Reshaping a nanobody against a four-helix bundle

The target, from a four-helix bundle protein of Bacteroidota: MTQVEFNEQFRKRTKKLSLEVIQWYAALKSKPDEVRIMGKQLIRSVTSTAANFRAACRARSQAERFAKL

The starting nanobody: EVQLVESGGGLVQPGGSLRLSCAASGVTGGIRPMGWFRQAPGKGREFVATHFRVRFFDRTNYADSVKGRFTISRDNAGNSVYLQMNSLRAEDTAVYYCLFLASKSFSSPEAYIYWGQGTQVTVSS

Co-folded model of the target and the binder:
């Protein structure tokens, strides 16, 4: 599997997870304050991670290449 | 059934450090964020930190008031969560609660919150 193929597969999985989390939160029958706070933190984390995943993946690859010098 | 047991609270001087621990038992499958809330005297409960681990996804989040000072971590088994609190301030004085948000699956219409008993953190000169 190429790096491009891996990144695309992982981006698709991250998008799918984000949609599942959003739909799950929206469908909850009851959202007391703590559920609302935790649910929003979960949504924020998973939706922002698609962009952060690409950056983290590139940084890890650069660190691995550098460490082998 | 899920049970949470907190430890590590105490009295410290400003600038000091504490490490809170929360051990969970009875945890089975599903969606399981773990984290910390706190409640100061006369105030509502405030979000502190969360550790989210679902499938390949592992992330932490912090309240702005504690970023750079507090670190949440989780053991490899995922049944214990920790809060390392550094550079403590008087405004950090509160009862700290470990919590566990559980739902059986993404298609489940219910989510449950399980709380620990709370552990007192007091920051005083």
């Amino acid at each position: 599997m190429t790096q491009v193929e891996f990144n695309e597969q992982f981006r698709k999985r991250t998008k799918k997870l984000s949609l599942e989390v959003i739909q799950w939160y929206a469908a909850l029958k009851s959202k007391p304050d703590e559920v609302r706070i935790m649910g929003k933190q979960l949504i924020r984390s998973v939706t922002s991670t698609a962009a952060n995943f690409r950056a983290a993946c590139r940084a890890r690859s650069q660190a691995e290449r550098f460490a082998k010098l | 059934e899920v049970q949470l047991v907190e430890s590590g609270g105490g009295l410290v001087q400003p600038g000091g450090s504490l490490r809170l621990s929360c051990a969970a038992s009875g945890v089975t499958g599903g969606i399981r964020p773990m984290g910390w809330f706190r409640q100061a005297p006369g105030k509502g409960r405030e979000f502190v930190a969360t550790h989210f681990r679902v499938r390949f996804f592992d992330r932490t989040n912090y309240a702005d008031s504690v970023k750079g000072r507090f670190t949440i971590s989780r053991d490899n088994a995922g049944n214990s969560v920790y809060l390392q609190m550094n550079s403590l301030r008087a405004e950090d004085t509160a009862v700290y609660y470990c919590l566990f948000l559980a739902s059986k699956s993404f298609s489940s219409p219910e989510a449950y919150i399980y709380w620990g008993q709370g552990t007192q953190v007091t920051v005083s000169s």

The site is a largely hydrophobic helical surface. The nanobody's CDR2 loop lies against target Phe10, Leu17 and Leu42, CDR3 covers target Trp24 through Lys29, and the framework meets target Glu34 and Gln41. Numbering runs sequentially along each chain, without an antibody scheme.

All structures and outcomes here come from computation, and none from experiment. Each mutant is compared with the template, the best design so far. Residues belong to the nanobody unless marked as the target's.

Q: Pro33 grazes target Met38 and Leu42, and Phe106 rests on target Leu17, Glu20, Val21 and Trp24. Is it true that P33I with F106L would leave binding unaffected?

A: Yes, predicted binding is essentially unaffected, and the template stays. Ile33 settles on target Met38 while the smaller Leu106 gives up target Leu17, so gain and loss may cancel.

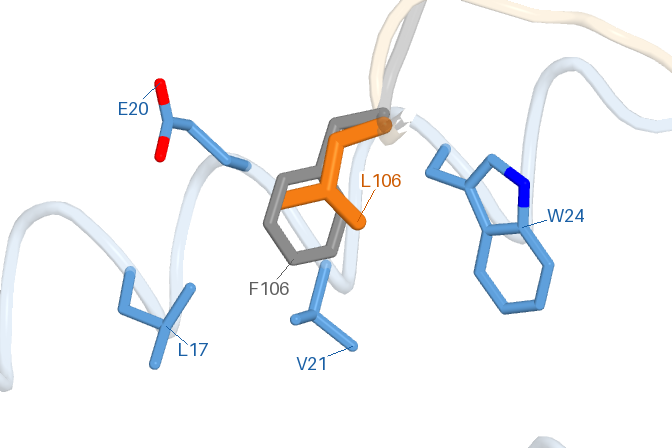
F106L beside target Leu17, Glu20, Val21 and Trp24, with the old side chain gray, the new one orange and the target blue. Only one of the repeated predictions is pictured each time, with dashes for its possible hydrogen bonds; the discussion ignores those that don't recur across predictions.

Q: Arg55 forms a salt bridge with target Glu20, and Phe106 lies against target Leu17 through Trp24. Give me a call on R55Y with F106L: keep, cut, or indifferent?

A: Indifferent; predicted binding is flat. Tyr55 trades the salt bridge for packing on target Phe10, Arg13, Thr14 and Leu17. Phe56, Phe57 and position 106 all lose target Leu17, so the tyrosine may simply replace existing contacts.

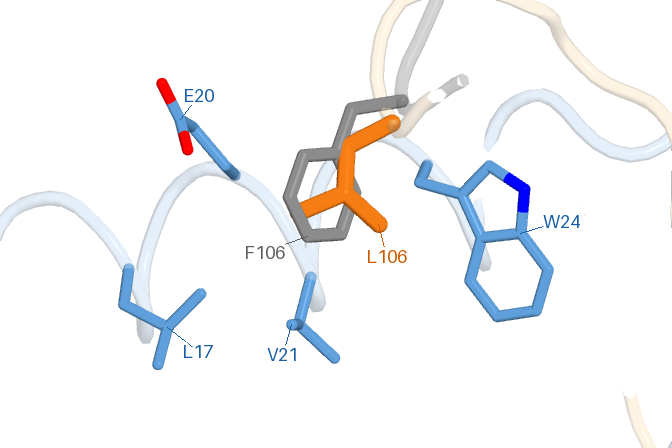
F106L near target Leu17, Glu20, Val21 and Trp24.

Q: Phe57 touches target Leu17, Ser45, Val46 and Thr49, and Arg59 hydrogen-bonds to that threonine. Would F57W with R59N tighten or loosen the grip?

A: Neither, the model suggests. The larger Trp57 reaches target Thr14, Ala51, Asn52 and Ala55, but the short Asn59 loses the hydrogen bond, perhaps offsetting that reach.

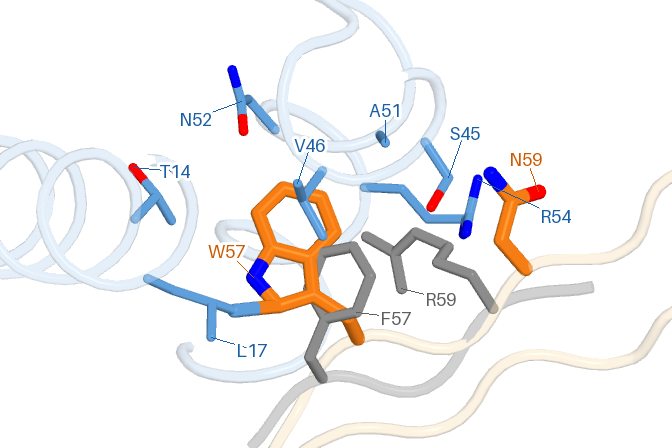
F57W and R59N among target Thr14, Leu17, Ser45, Val46, Ala51 and Asn52.

Q: Neither Arg53 nor Ala102 has a lasting target contact. Is it true that R53G with A102S would leave binding unaffected?

A: No, predicted binding rises, and this becomes the template. Neither new residue engages the target, but Thr50 and Phe52 pick up target Gln41 and Phe56 gains target Leu42, while salt bridges to target Glu20 and Glu34 disappear. Glycine may let CDR2 settle differently, though the substitutions are not tested separately.

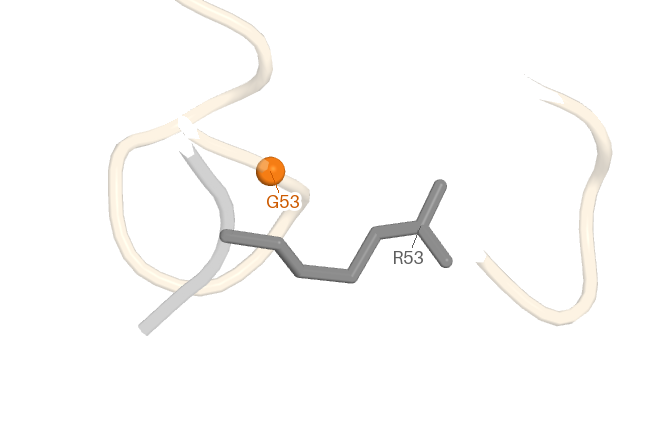
R53G, with no target residue close enough to draw.

Q: Ser103 touches and hydrogen-bonds to target Trp24, which Ser105 only brushes. What is the call on S103H with S105N: keep, cut, or indifferent?

A: Cut; predicted binding worsens. His103 still touches the tryptophan but loses the hydrogen bond, and Asn105 makes no stable contact. Serine's small hydroxyl may fit better at 103.

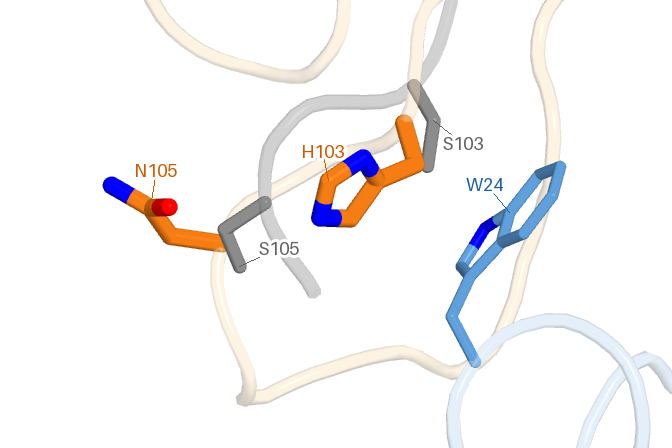
S103H and S105N beside target Trp24.

Q: Pro33 now grazes target Met38, and Phe106 still meets target Leu17, Glu20, Val21 and Trp24. Would P33I with F106L tighten or loosen this template's grip?

A: Tighten it, by prediction, and both substitutions carry forward. Ile33 makes only glancing contact, Leu106 again releases target Leu17, and Ser108 gains a backbone hydrogen bond to target Trp24. That bond also appeared when this pair was neutral, so the difference probably depends on the changes at 53 and 102.

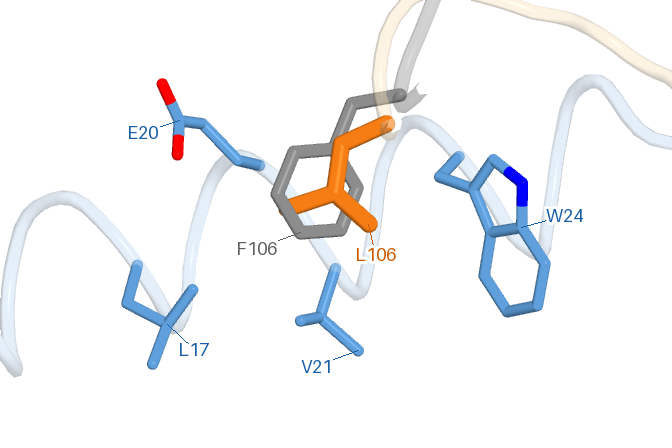
F106L against target Leu17, Glu20, Val21 and Trp24.

Q: Val54 and Tyr112 both lack steady target contacts. Is it true that V54L with Y112N would leave binding unaffected?

A: No, predicted binding drops sharply. Asn112 stays out of contact, while Leu54 reaches target Leu17. Phe56 loses target Leu42 and Phe57 loses target Phe10, suggesting that the longer side chain displaces its neighbours.

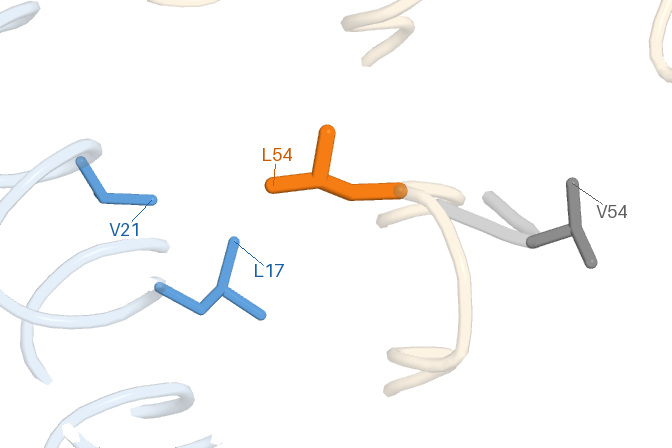
V54L near target Leu17 and Val21, with the old binder overlaid on the new pose.

Q: Val54 has no regular partner on the target. Give me a call on V54L alone: keep, cut, or indifferent?

A: Cut; predicted binding is far worse, even without Y112N. Leu54 again lands on target Leu17, Phe56 again loses target Leu42, and Phe57 loses its backbone hydrogen bond to target Arg58. In this template, leucine seems to unsettle the loop.

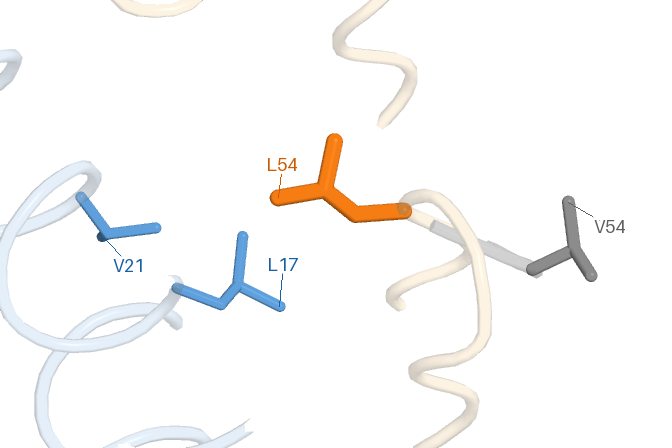
V54L by target Leu17 and Val21, with the old binder laid onto the new pose.

Q: Arg32, Val54 and Arg55 have no steady target contacts, and Ser105 skims target Trp24. Would R32N, V54L, R55Y and S105H together tighten or loosen the grip?

A: Tighten it, the model says, and all four enter the template. Asn32 and His105 add little contact. Tyr55 takes target Leu17, and Leu54 lies instead on target Arg65, Phe66 and Leu69. Phe57 joins that patch, and Asp58 forms a salt bridge with target Arg65. Tyrosine may steer leucine to a better seat, but no single substitution can take the credit.

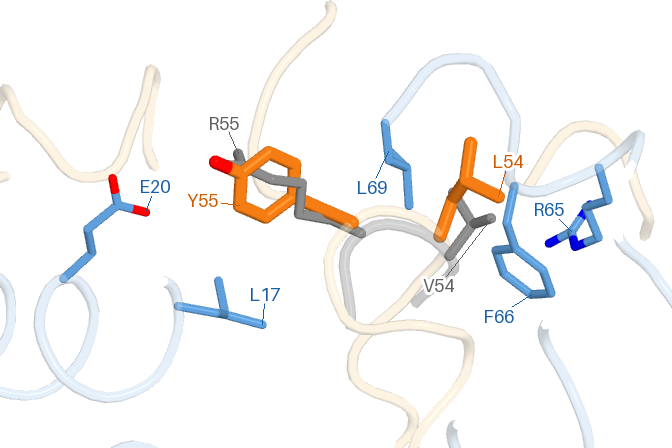
R55Y and V54L with target Leu17, Glu20, Arg65, Phe66 and Leu69.

Q: Phe52 sits on target Gln41 and Leu42, and Tyr55 on target Leu17. Is it true that F52Y with Y55F would leave binding unaffected?

A: No, predicted binding drops. Tyr52 hydrogen-bonds to the target backbone at Met38 and Leu42, but Phe55 hardly reaches target Leu17, and Thr50 loses its bond to target Gln41. Adding one hydroxyl and removing another apparently disturbs how the loop sits.

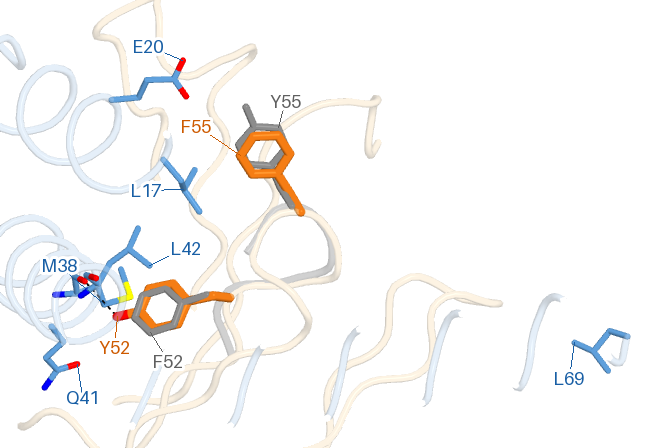
F52Y and Y55F near target Leu17, Met38, Gln41 and Leu42.

Q: Phe52 covers target Gln41 and Leu42, while Leu54 meets target Arg65, Phe66 and Leu69. Keep, cut, or indifferent on F52N with L54F?

A: Cut; predicted binding falls steeply. Asn52 hydrogen-bonds to target Ser45 but leaves target Gln41. Phe54 moves to target Val21, Leu42 and Val46, and Phe56 loses target Leu17 and Val21, as if the two rings compete for space.

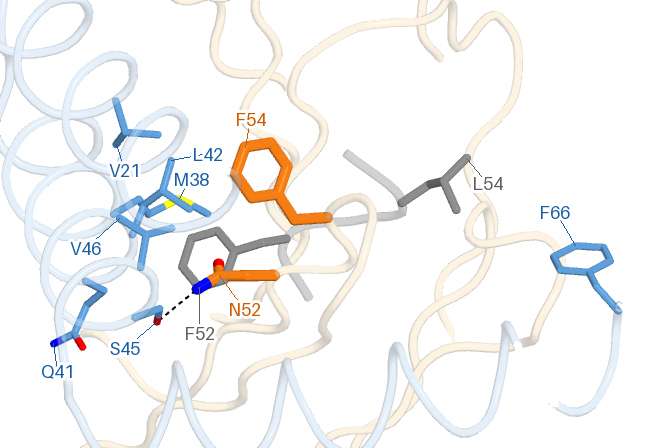
L54F and F52N among target Val21, Gln41, Leu42, Ser45, Val46 and Phe66.

Q: Tyr55 leans on target Leu17. Would Y55D tighten or loosen the grip?

A: Loosen it, and the predicted loss is large. Asp55 scarcely touches the leucine, and Leu54, Phe56 and Phe57 each lose a contact. A short, charged side chain is probably poor cover for this hydrophobic spot, and target Glu20 may repel it.

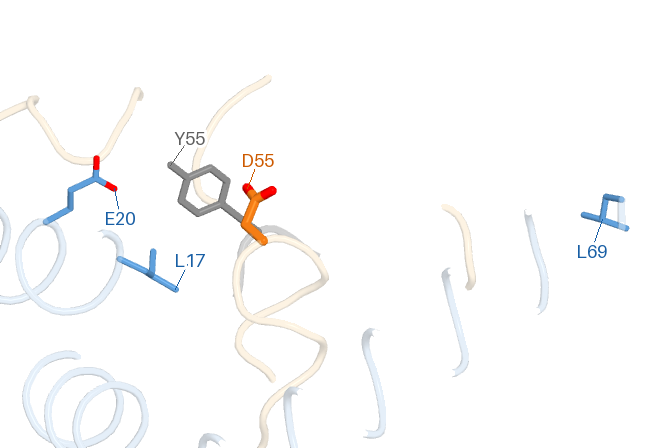
Y55D near target Leu17, Glu20 and Leu69.

Q: Phe52 touches target Gln41 and Leu42, Leu54 the patch around target Phe66, Phe57 target Phe10, Arg13, Ala59, Phe66 and Leu69, and Ala111 target Leu28 and Val35. Is it true that F52L, L54Y, F57E and A111I together would leave binding unaffected?

A: No, predicted binding drops a long way. Glu57 gains a salt bridge with target Arg13, and Ile111 adds target Trp24. But Leu52 leaves target Gln41, Tyr54 leaves target Arg65 and Leu69, and Glu57 leaves target Phe66 and Leu69. Lost hydrophobic packing is a plausible cause, though the blame cannot be divided.

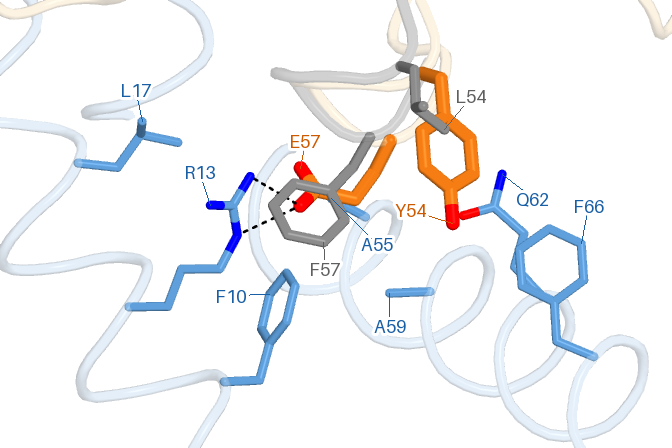
F57E and L54Y with target Phe10, Arg13, Ala55, Gln62 and Phe66.

Q: Ile33 brushes target Met38 and Leu42, and Tyr55 rests on target Leu17. Give me a call on I33E with Y55H: keep, cut, or indifferent?

A: Cut; predicted binding is much worse. Glu33 hydrogen-bonds to target Tyr25 and touches target Met38, but His55 has no steady contact. The whole nanobody shifts, and Thr50 and Phe52 lose target Gln41. Both substitutions put more polar groups beside hydrophobic surface, which may explain the move.

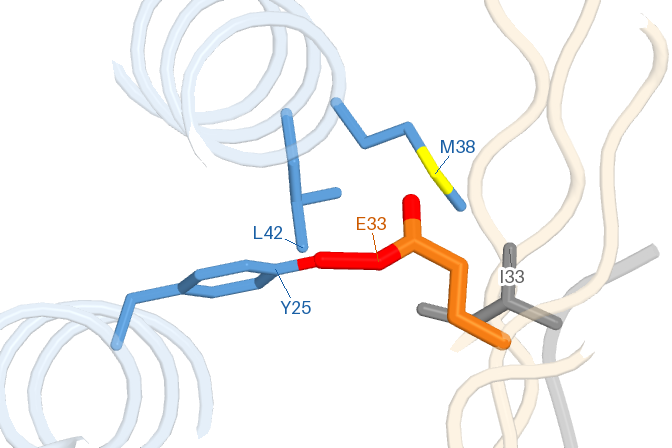
I33E beside target Tyr25, Met38 and Leu42.

Q: Leu106 nestles against target Glu20, Val21 and Trp24. Would L106M tighten or loosen the grip?

A: Tighten it, in the prediction, making this the template. Met106 keeps the same neighbours, and its flexible, unbranched chain may fit them more easily. Elsewhere, Tyr55 gains a hydrogen bond to target Glu20, Asn61 gains one to target Gln41, and Phe57 reaches target Leu17.

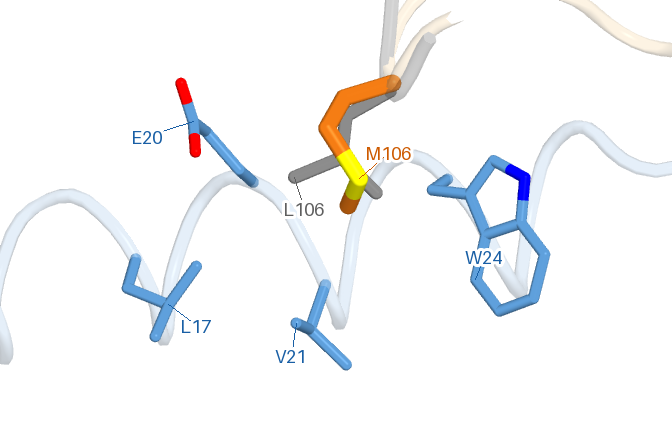
L106M with target Leu17, Glu20, Val21 and Trp24.

Q: Pro109 lies against target Lys29, and their backbones share a hydrogen bond. Is it true that P109E would leave binding unaffected?

A: No, predicted binding drops sharply. Glu109 keeps both contacts without forming a salt bridge, and Asn61 loses its bond to target Gln41. The contacts hardly explain so large a fall; proline's rigidity may help hold CDR3 in shape.

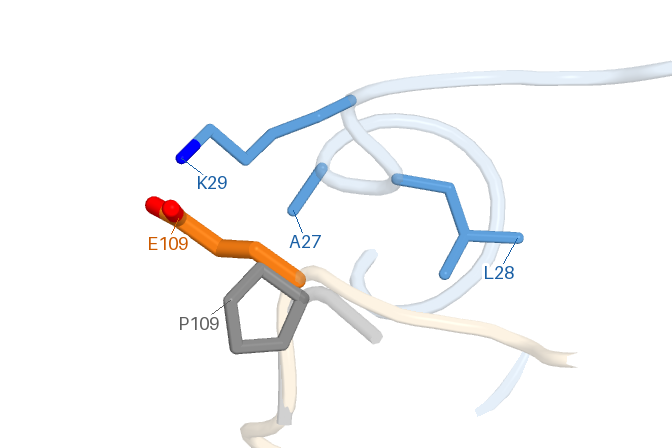
P109E beside target Ala27, Leu28 and Lys29.

The best design overall is the L106M template, with a confidently modelled interface and far better predicted binding than the start. It carries R32N, P33I, R53G, V54L, R55Y, A102S, S105H and F106M.

Its sequence: EVQLVESGGGLVQPGGSLRLSCAASGVTGGINIMGWFRQAPGKGREFVATHFGLYFFDRTNYADSVKGRFTISRDNAGNSVYLQMNSLRAEDTAVYYCLFLSSKHMSSPEAYIYWGQGTQVTVSS

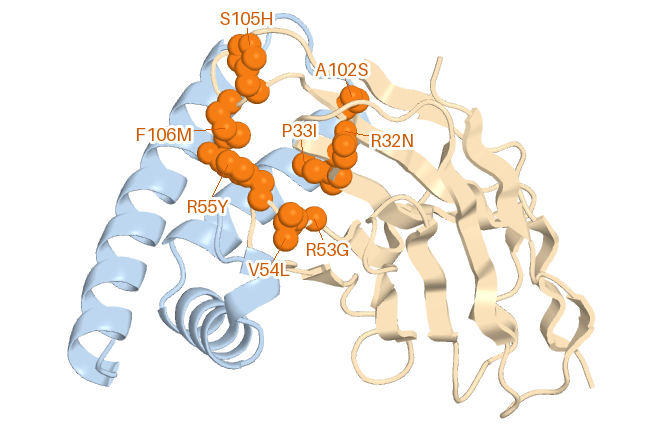
The final complex, with the target pale blue, the nanobody pale orange and side chains that differ from the start as orange spheres.

For this target, the predictions favor a hydrophobic, aromatic CDR2: Phe52 on target Gln41 and Leu42, Tyr55 and Phe56 on target Leu17, and Phe57 spanning target Phe10 to Phe66. Leu54 suits the patch at target Arg65 and Phe66, but helps only as part of the set that brought in Tyr55. Polar partners complete this face, with Thr50 and Asn61 at target Gln41 and Asp58 at target Arg65.

In CDR3, they favor a small hydrogen-bonding serine at 103 and flexible methionine at 106 around target Trp24, proline at 109 beside target Lys29, and leucines at 99 and 101 over target Met38. They argue against acids at 55 or 109 and, less cleanly, against acids at 33 or 57, rings at 54 and replacing Phe52. A new hydrogen bond or salt bridge seems a poor trade when it costs this interface its hydrophobic packing.